# Changing a minibinder against dynein light chain

Target, a dynein light chain from rosids: MSGGRRRSFCGTHVDLGDVFAINGVKVVSADMPPFMQIHAVDCARKTFDSMEKFTSKTLALTLKKEFDGVYGPAWHCIVGTSFGSFVTHSVGGFLYFSMDQKLYILLFKTTVQKAD

Starting design, a 93-residue minibinder: ESYRIPGALYVAREGDRLRAEHRGRTVLVDFLDEIVDHFPQVQRVPPPSGEPRYQVLPDRDDRPRVFRVEDGRAEEVDLDDVEGLAVVFDPRQ

Predicted starting complex, target first:
């Protein structure tokens, strides 16, 4: 079905807020299609829950690699509890969210340029 | 061939002020939050409330640069000294 449908679930009506709440997520800021936001949140939750010993590096790298693989490069990711940034990003390629009210995740896309 | 993050914002301390450079244009600011006034294409990503706060930006080789921020003033620190912070910038590090 082309872009006229509002749901992707099998006959259920679940808004983004419910998906985020189930995953312990709050979206701070987004310029990203809902299906990509769901993908990022699900990937972050599964990655975090699967780690025997959590490291921010593993989470950031996993998200970056997943998004490069599915949506094409170049994705960048920052994971921490007390950071900010100033970025430019491709349209539709920006998501900043918290997980478990403590961990903050910034995921954003840029083009790449050849170095001089 | 190597690749760079297009449109990266570069910040360095210059005396009591900050020198910010974006796409070849340079300004001097007193506070990091002034940056968006000069560079409207730059998206501010605010830190969560509380202190200390850290700002993460790429350098010219697309390596992470981390600044500890107090009262809008910034001092560079090593990423390795910031517990629990991970930065993965593509490209080519």
């Amino acid at each position: 079905m082309s872009g006229g449908r509002r749901r992707s679930f099998c006959g259920t009506h679940v808004d983004l807020g419910d998906v985020f709440a189930i995953n312990g997520v709050k979206v701070v800021s987004a310029d990203m299609p809902p299906f990509m936001q769901i993908h990022a949140v699900d990937c972050a939750r599964k990655t975090f829950d699967s780690m025997e010993k959590f490291t921010s590096k593993t989470l950031a790298l996993t998200l970056k690699k997943e998004f490069d693989g599915v949506y094409g490069p170049a994705w960048h990711c920052i994971v921490g509890t007390s950071f900010g940034s100033f970025v430019t990003h491709s349209v539709g390629g920006f998501l900043y969210f918290s997980m478990d009210q403590k961990l903050y995740i910034l995921l954003f896309k840029t083009t790449v340029q050849k170095a001089d | 061939e190597s690749y760079r993050i297009p449109g990266a914002l570069y910040v360095a301390r210059e005396g009591d002020r900050l020198r910010a450079e974006h796409r070849g244009r340079t300004v001097l600011v007193d506070f990091l939050d002034e940056i968006v006034d000069h560079f409207p294409q730059v998206q501010r990503v605010p830190p969560p409330s509380g202190e200390p706060r850290y700002q993460v930006l790429p350098d010219r080789d697309d390596r992470p640069r981390v600044f500890r921020v107090e009262d809008g003033r910034a001092e560079e620190v090593d990423l390795d000294d910031v517990e629990g912070l991970a930065v993965v910038f593509d490209p080519r590090q």

The site spans a target helix (S56 to D68), strands carrying H76 to V79 and G84 to V87, and the segment from T110 to A115. Binder strands pair with the target backbone, and several binder side chains gather around target F86.

Structures and effects alike come from computation, not experiment. Each step changes the binder and compares it with the reference, the best design so far.

## Step 1: P46R

What does arginine do in this binder loop?

Prediction: The change is predicted to be neutral, and the reference stays. The backbone of binder P46 hydrogen-bonds to target Y96, whereas arginine only grazes Y96, F83 and G84. New packing by binder P48 and P52 may offset the loss.

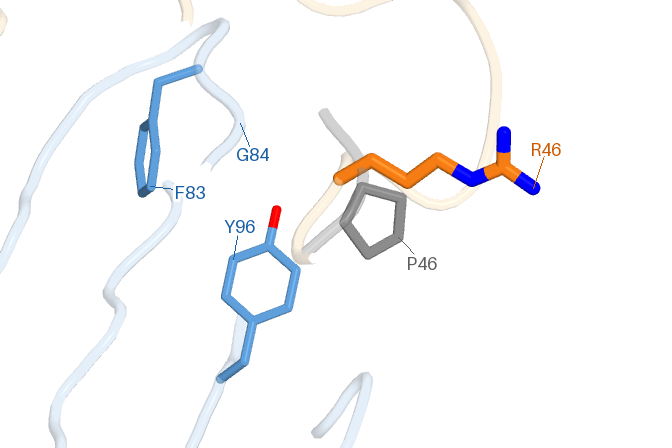
P46R beside target F83, G84 and Y96, with the old side chain gray, the new one orange and target residues blue. Dashes in these pictures mark polar contacts in a single prediction; only those that persist from model to model count as bonds in the text.

## Step 2: P46I/V56N

What follows from isoleucine in that loop and asparagine in a strand?

Prediction: The pair is expected to hurt badly and is dropped. No reliable binding pose emerges. Binder V56 packs against target I78 and bonds through its backbone to target G84 and S85. Polar asparagine may suit that spot poorly, though neither change is tested alone.

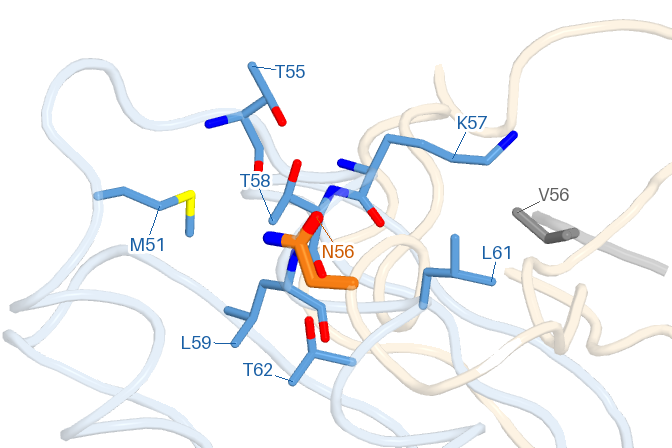
V56N laid onto the earlier pose, near target residues including K57, T58 and L61.

## Step 3: V36R/P46Q

How does a helix arginine fare alongside glutamine in the loop?

Prediction: Together they are predicted to stabilize the complex, giving a new reference. Binder residue 36 loosens its contact with target F86, and residue 46 loses its bond to target Y96. However, binder V42, P47 and P48 gain packing on target V87, Y104 and V28, respectively. The benefit may be indirect and cannot be assigned to either change.

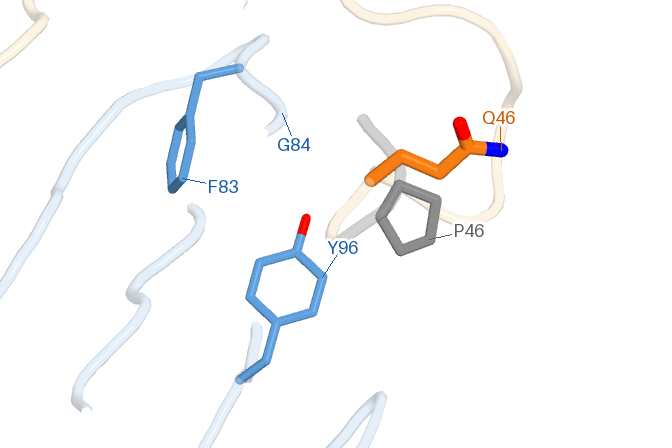
P46Q with target F83, G84 and Y96.

## Step 4: Q43N

Does shortening this strand's amide side chain matter?

Prediction: No real effect is expected, so Q43 remains. Asparagine keeps the backbone hydrogen bond and packing with target V87 but no longer reaches target F94, suggesting that this last contact is dispensable.

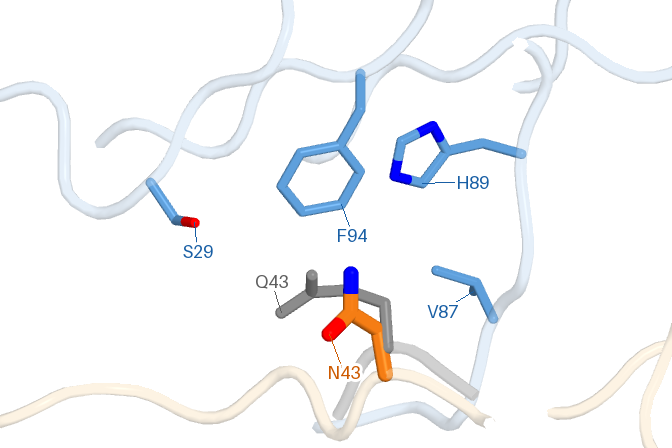
Q43N among target S29, V87, H89 and F94.

## Step 5: Q55T/P58R

What happens when threonine and arginine enter the same strand?

Prediction: This pair is predicted to be beneficial and joins the reference. Binder T55 gives up glutamine's hydrogen bond to the target S85 backbone, but packs on target F86 as well as G84. Binder R58 hydrogen-bonds to target H76, where proline had no stable contact, and binder R36 settles against F86. Threonine's preference for strands and arginine's reach could both contribute.

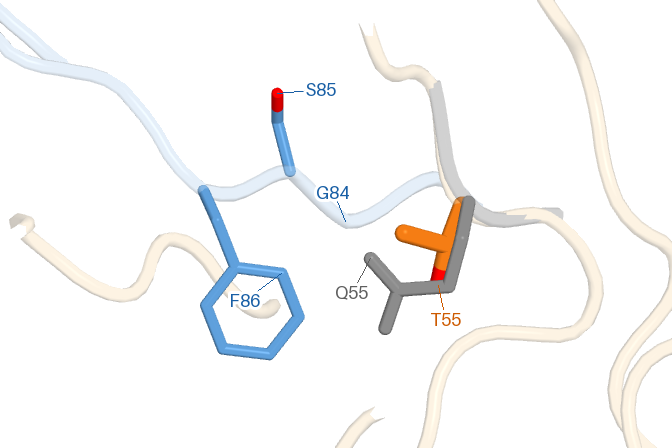
Q55T next to target G84, S85 and F86.

## Step 6: V42A/R92E

What comes of trimming one loop residue and reversing a charge near the C-terminus?

Prediction: The combination is predicted to be neutral and is not kept. Binder residue 42 stops packing on target F86 and V87. Residue 92 leaves target P73 and V112 and merely brushes target L61, K64 and K65. New contacts from binder L9 and H22 to target T88 may compensate.

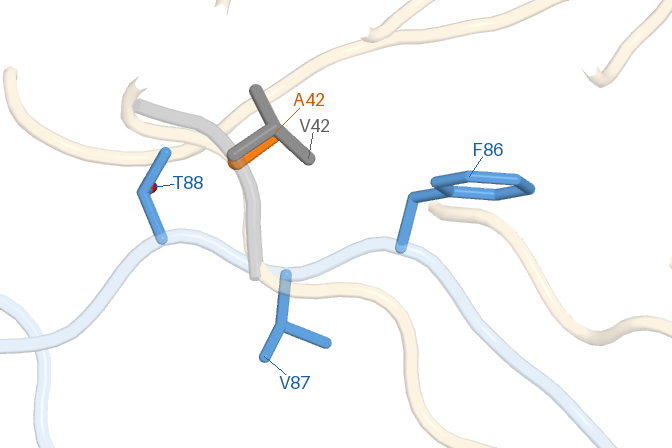
V42A with target F86, V87 and T88.

## Step 7: R44H

How does histidine compare with arginine in this strand?

Prediction: It is expected neither to help nor to hurt, and R44 stays. Both side chains pack on target F86, so the contact seems not to require arginine's length or charge.

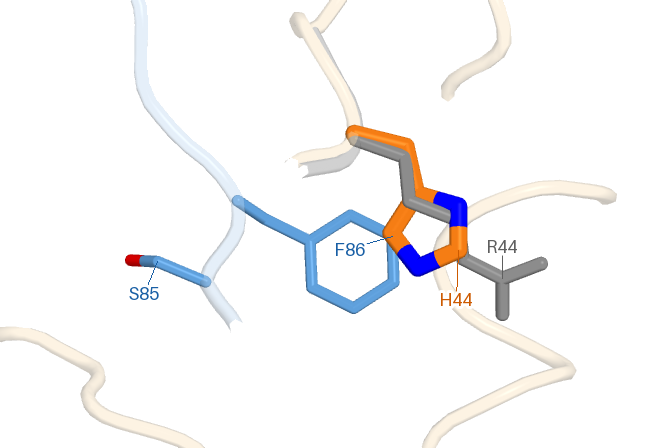
R44H beside target S85 and F86.

## Step 8: R4K/Y54P

What is the effect of lysine in the first strand and proline in a later one?

Prediction: They are predicted to destabilize the complex severely and are discarded. The variant has no dependable pose. In the reference, binder R4 and Y54 form backbone hydrogen bonds with target Q113 and G84, respectively. Lysine can preserve such pairing, while proline lacks an amide hydrogen and distorts strands, making Y54P the likelier cause.

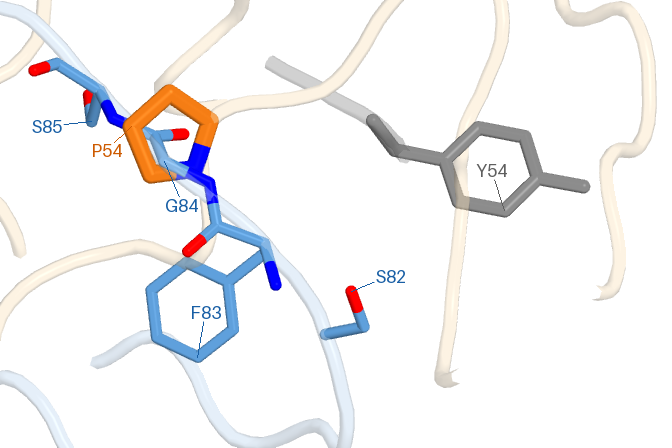
Y54P laid onto the earlier pose, beside target S82 to S85.

## Step 9: P52N/L57Q

How do two amide side chains fare, one in a loop and one in a strand?

Prediction: A strongly deleterious effect is predicted, so the reference stands. Binder P52 packs on target F83 and G84, and binder L57 on target F86. With both replaced, no convincing pose remains. Lost nonpolar packing is a plausible reason, but the two effects cannot be separated here.

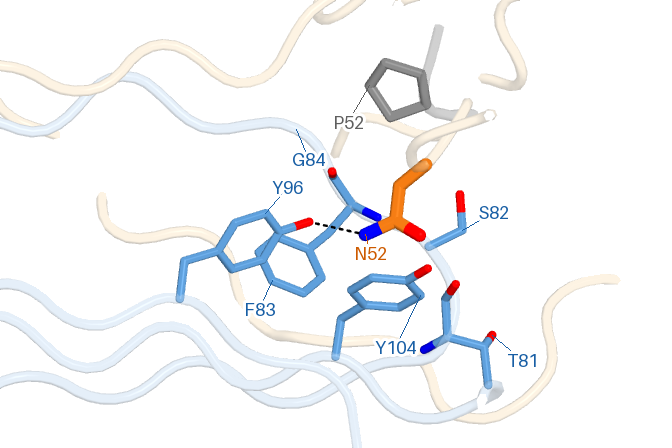
P52N near target residues including F83, G84, Y96 and Y104.

## Step 10: L32A

What does a smaller side chain do in the binder's helix?

Prediction: Alanine is expected to hurt, and leucine is retained. The direct contact does not explain this, since A32 packs on target F86, which L32 only skims. Binder T55, however, loses its packing on target G84 and F86, so leucine may support the surrounding binder structure.

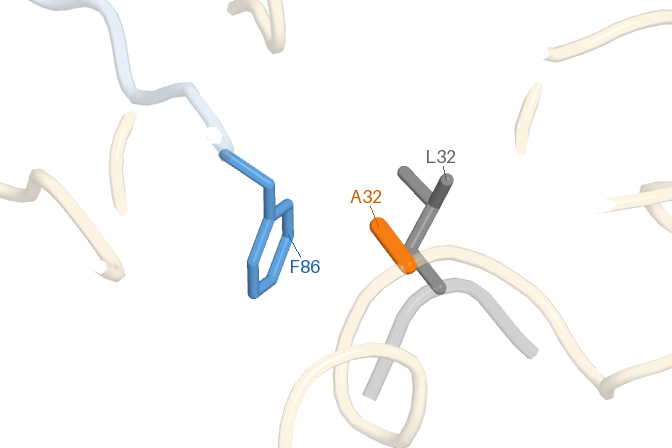
L32A and target F86.

## Step 11: V45L/A86L

What if two strand residues grow into leucines?

Prediction: The pair is predicted to be highly deleterious and is set aside. No trustworthy pose is found. Binder V45 nestles among target S85, F94, Y96 and L106, while binder A86 lies against target S56 and K57. Both also pair with the target backbone, so extra bulk at either could push the strands apart.

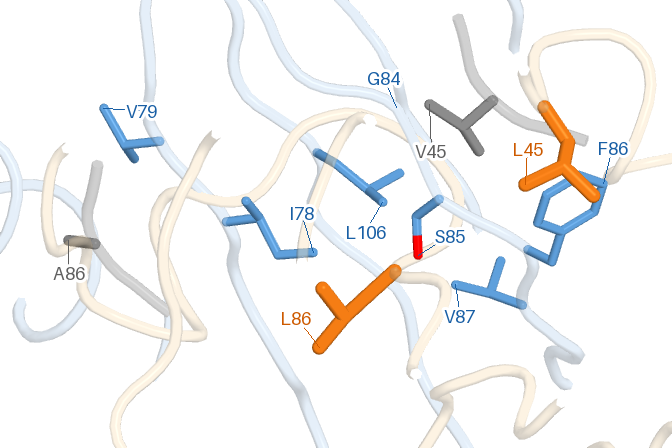
V45L and A86L laid onto the earlier pose, with target residues including V79, S85 and L106.

## Step 12: L57K

How does lysine fare at this strand position?

Prediction: This single change is predicted to destabilize the complex greatly, and L57 stays. Leucine's packing on target F86 gives way to an uncertain pose. A charged group is probably costly beside that aromatic ring. Polar L57Q in step 9 fits the same reading.

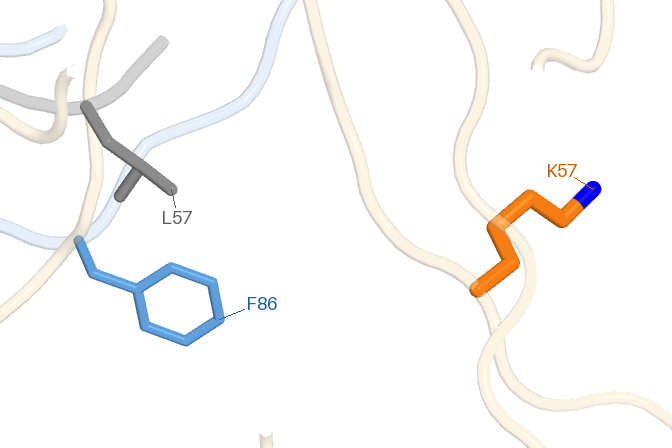
L57K laid onto the earlier pose, beside target F86.

## Step 13: R4H

What does histidine do in the first strand?

Prediction: The effect is predicted to be neutral, leaving the reference unchanged. Binder H4 keeps the backbone pairing with target Q113 and trades packing on target A115 for packing and further hydrogen bonds with Q113. These exposed bonds may offer little over bonds to water.

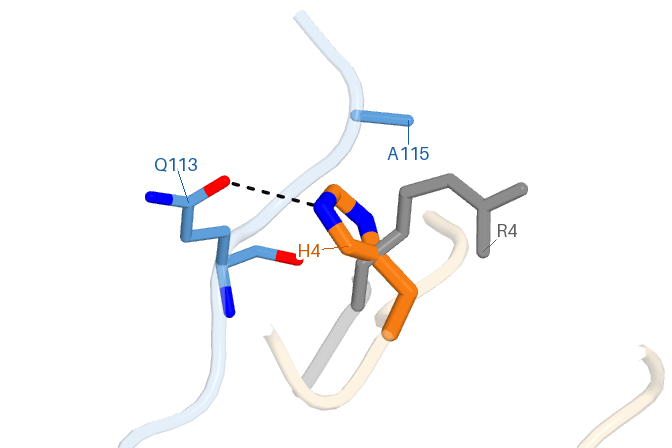
R4H with target Q113 and A115.

## Step 14: R4L

And leucine at the same position?

Prediction: Leucine is also expected to make little difference and is not adopted. Like arginine, it pairs with target Q113 and packs on target A115. The backbone seems to matter more than the side chain here, which further implicates Y54P in step 8.

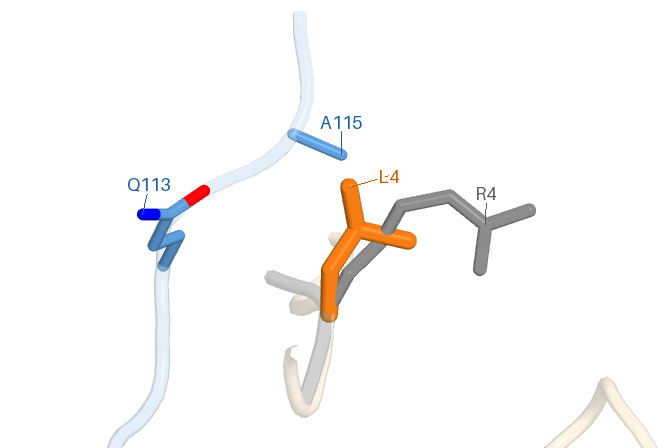
R4L with target Q113 and A115.

## Step 15: Y3I

What happens when the neighboring tyrosine becomes isoleucine?

Prediction: A neutral result is predicted, so Y3 remains. Tyrosine packs on target K114, which isoleucine scarcely reaches. The binder also loses the salt bridge from E1 to K114 and the backbone bond from S2 to target A115, suggesting that its tip contributes little.

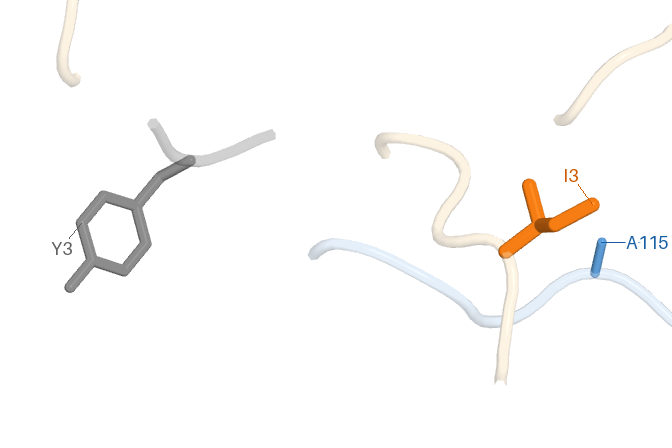
Y3I near target A115, with the old binder laid onto the new pose.

## Step 16: P6V

How does valine compare with proline just after the first strand?

Prediction: Valine is predicted to stabilize the complex and enters the reference. Binder P6 packs on target V112 and Q113. V6 packs on target T111 and Q113 and adds a backbone hydrogen bond with T111. Its amide hydrogen, absent in proline, probably extends the strand pairing. Binder Y3 meanwhile shifts from target K114 to P73 and V112.

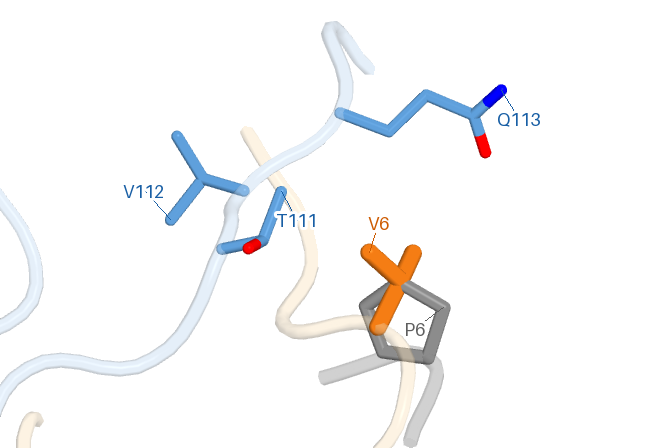
P6V alongside target T111, V112 and Q113.

## Step 17: G84A/L85F

What follows from enlarging two adjacent residues in a binder loop?

Prediction: The changes are expected to hurt greatly and are dropped. In the reference, the backbone of binder G84 bonds to target S56, and binder L85 packs on target F83. The pose now shifts, leaving both new residues near target T88. The loop may need glycine's flexibility, or lack room for phenylalanine.

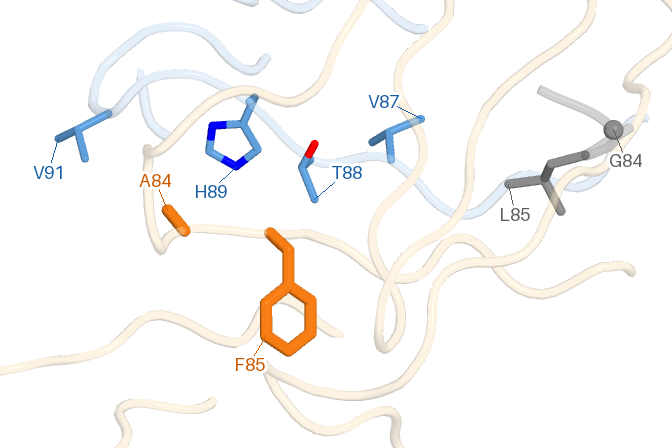
G84A and L85F near target V87, T88, H89 and V91, with the old binder laid onto the new pose.

## Step 18: A8L/Q43E

How does a loop leucine fare with a strand glutamate?

Prediction: Marked destabilization of the complex is predicted, and neither is kept. Binder A8 lightly touches target T88, while binder Q43 pairs with target V87 and packs on V87 and F94. Neither replacement holds a lasting contact. Since asparagine is tolerated at 43, glutamate's charge may be responsible, though leucine's bulk could be too.

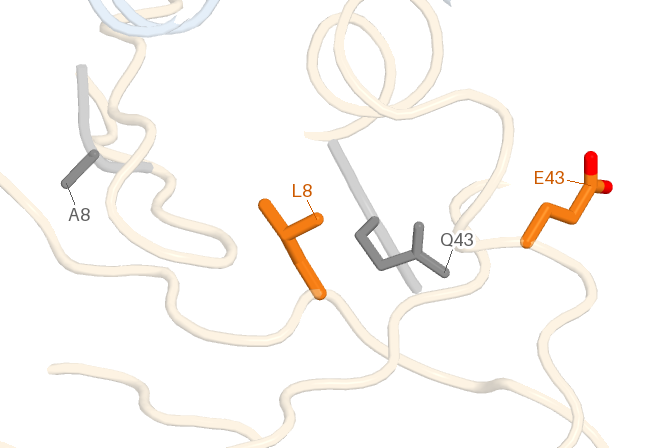
A8L and Q43E with the old binder laid onto the new pose, and no target residue close enough to draw.

## Step 19: P48A/G84A

What do alanines do in two separate binder loops?

Prediction: They are predicted to be very deleterious, and the reference holds. Binder residue 48 loses its packing on target V28 and Y104. Binder residue 84 loses its bond to target S56 and only brushes target V79. G84A also appears in step 17, which makes it suspect, but it is never tested alone.

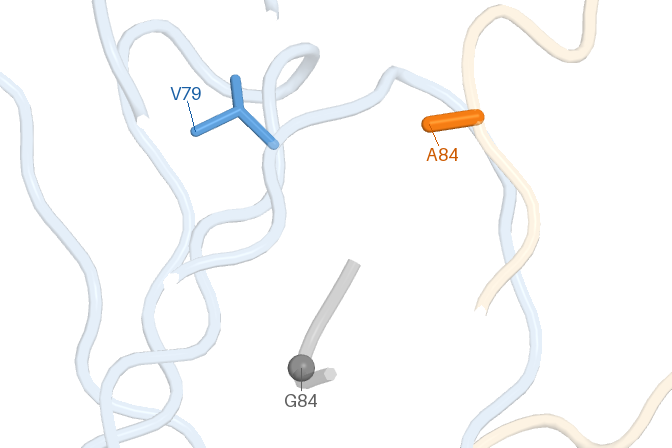
G84A near target V79, with the old binder laid onto the new pose.

## The resulting design

The best design comes from step 16 and carries P6V/V36R/P46Q/Q55T/P58R. It is predicted to form a far more stable complex than the starting design, with a confidently modelled interface.

Final sequence: ESYRIVGALYVAREGDRLRAEHRGRTVLVDFLDEIRDHFPQVQRVQPPSGEPRYTVLRDRDDRPRVFRVEDGRAEEVDLDDVEGLAVVFDPRQ

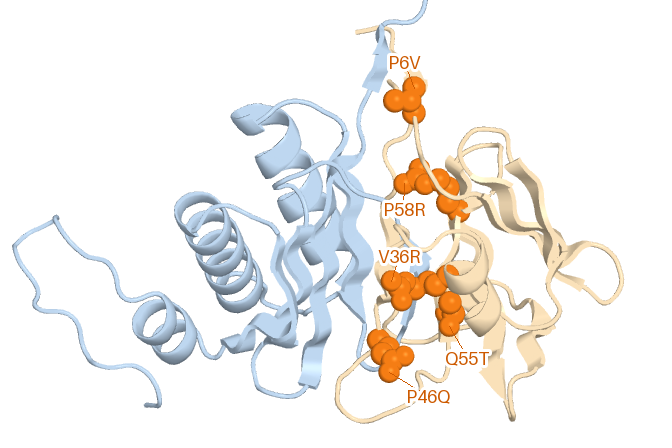
The whole final complex, with the target pale blue, the binder pale orange and side chains that differ from the start as orange spheres.

## What this target wants

The predictions favor extensive backbone pairing: binder 43 and 45 with target V87 and S85, binder 54 and 56 with target G84, binder 86 and 88 with target V79 and C77, and binder 4 and 6 with target Q113 and T111. Valine is favored over proline at binder 6, and proline is probably best avoided at 54.

They also favor nonpolar packing around target F86, most clearly from binder L57, with L32 apparently in support. Binder T55 and R58 help as a pair, as do R36 and Q46. Binder positions 3, 4 and 44 tolerate the single changes tried.

Evidence from paired changes is less certain, but favors compact binder residues at V45 and A86, nonpolar ones at V56, P48 and P52, an uncharged amide at 43 and glycine at 84. The main things to avoid are charge at binder 57, and probably added bulk or polarity where the paired strands pack closely.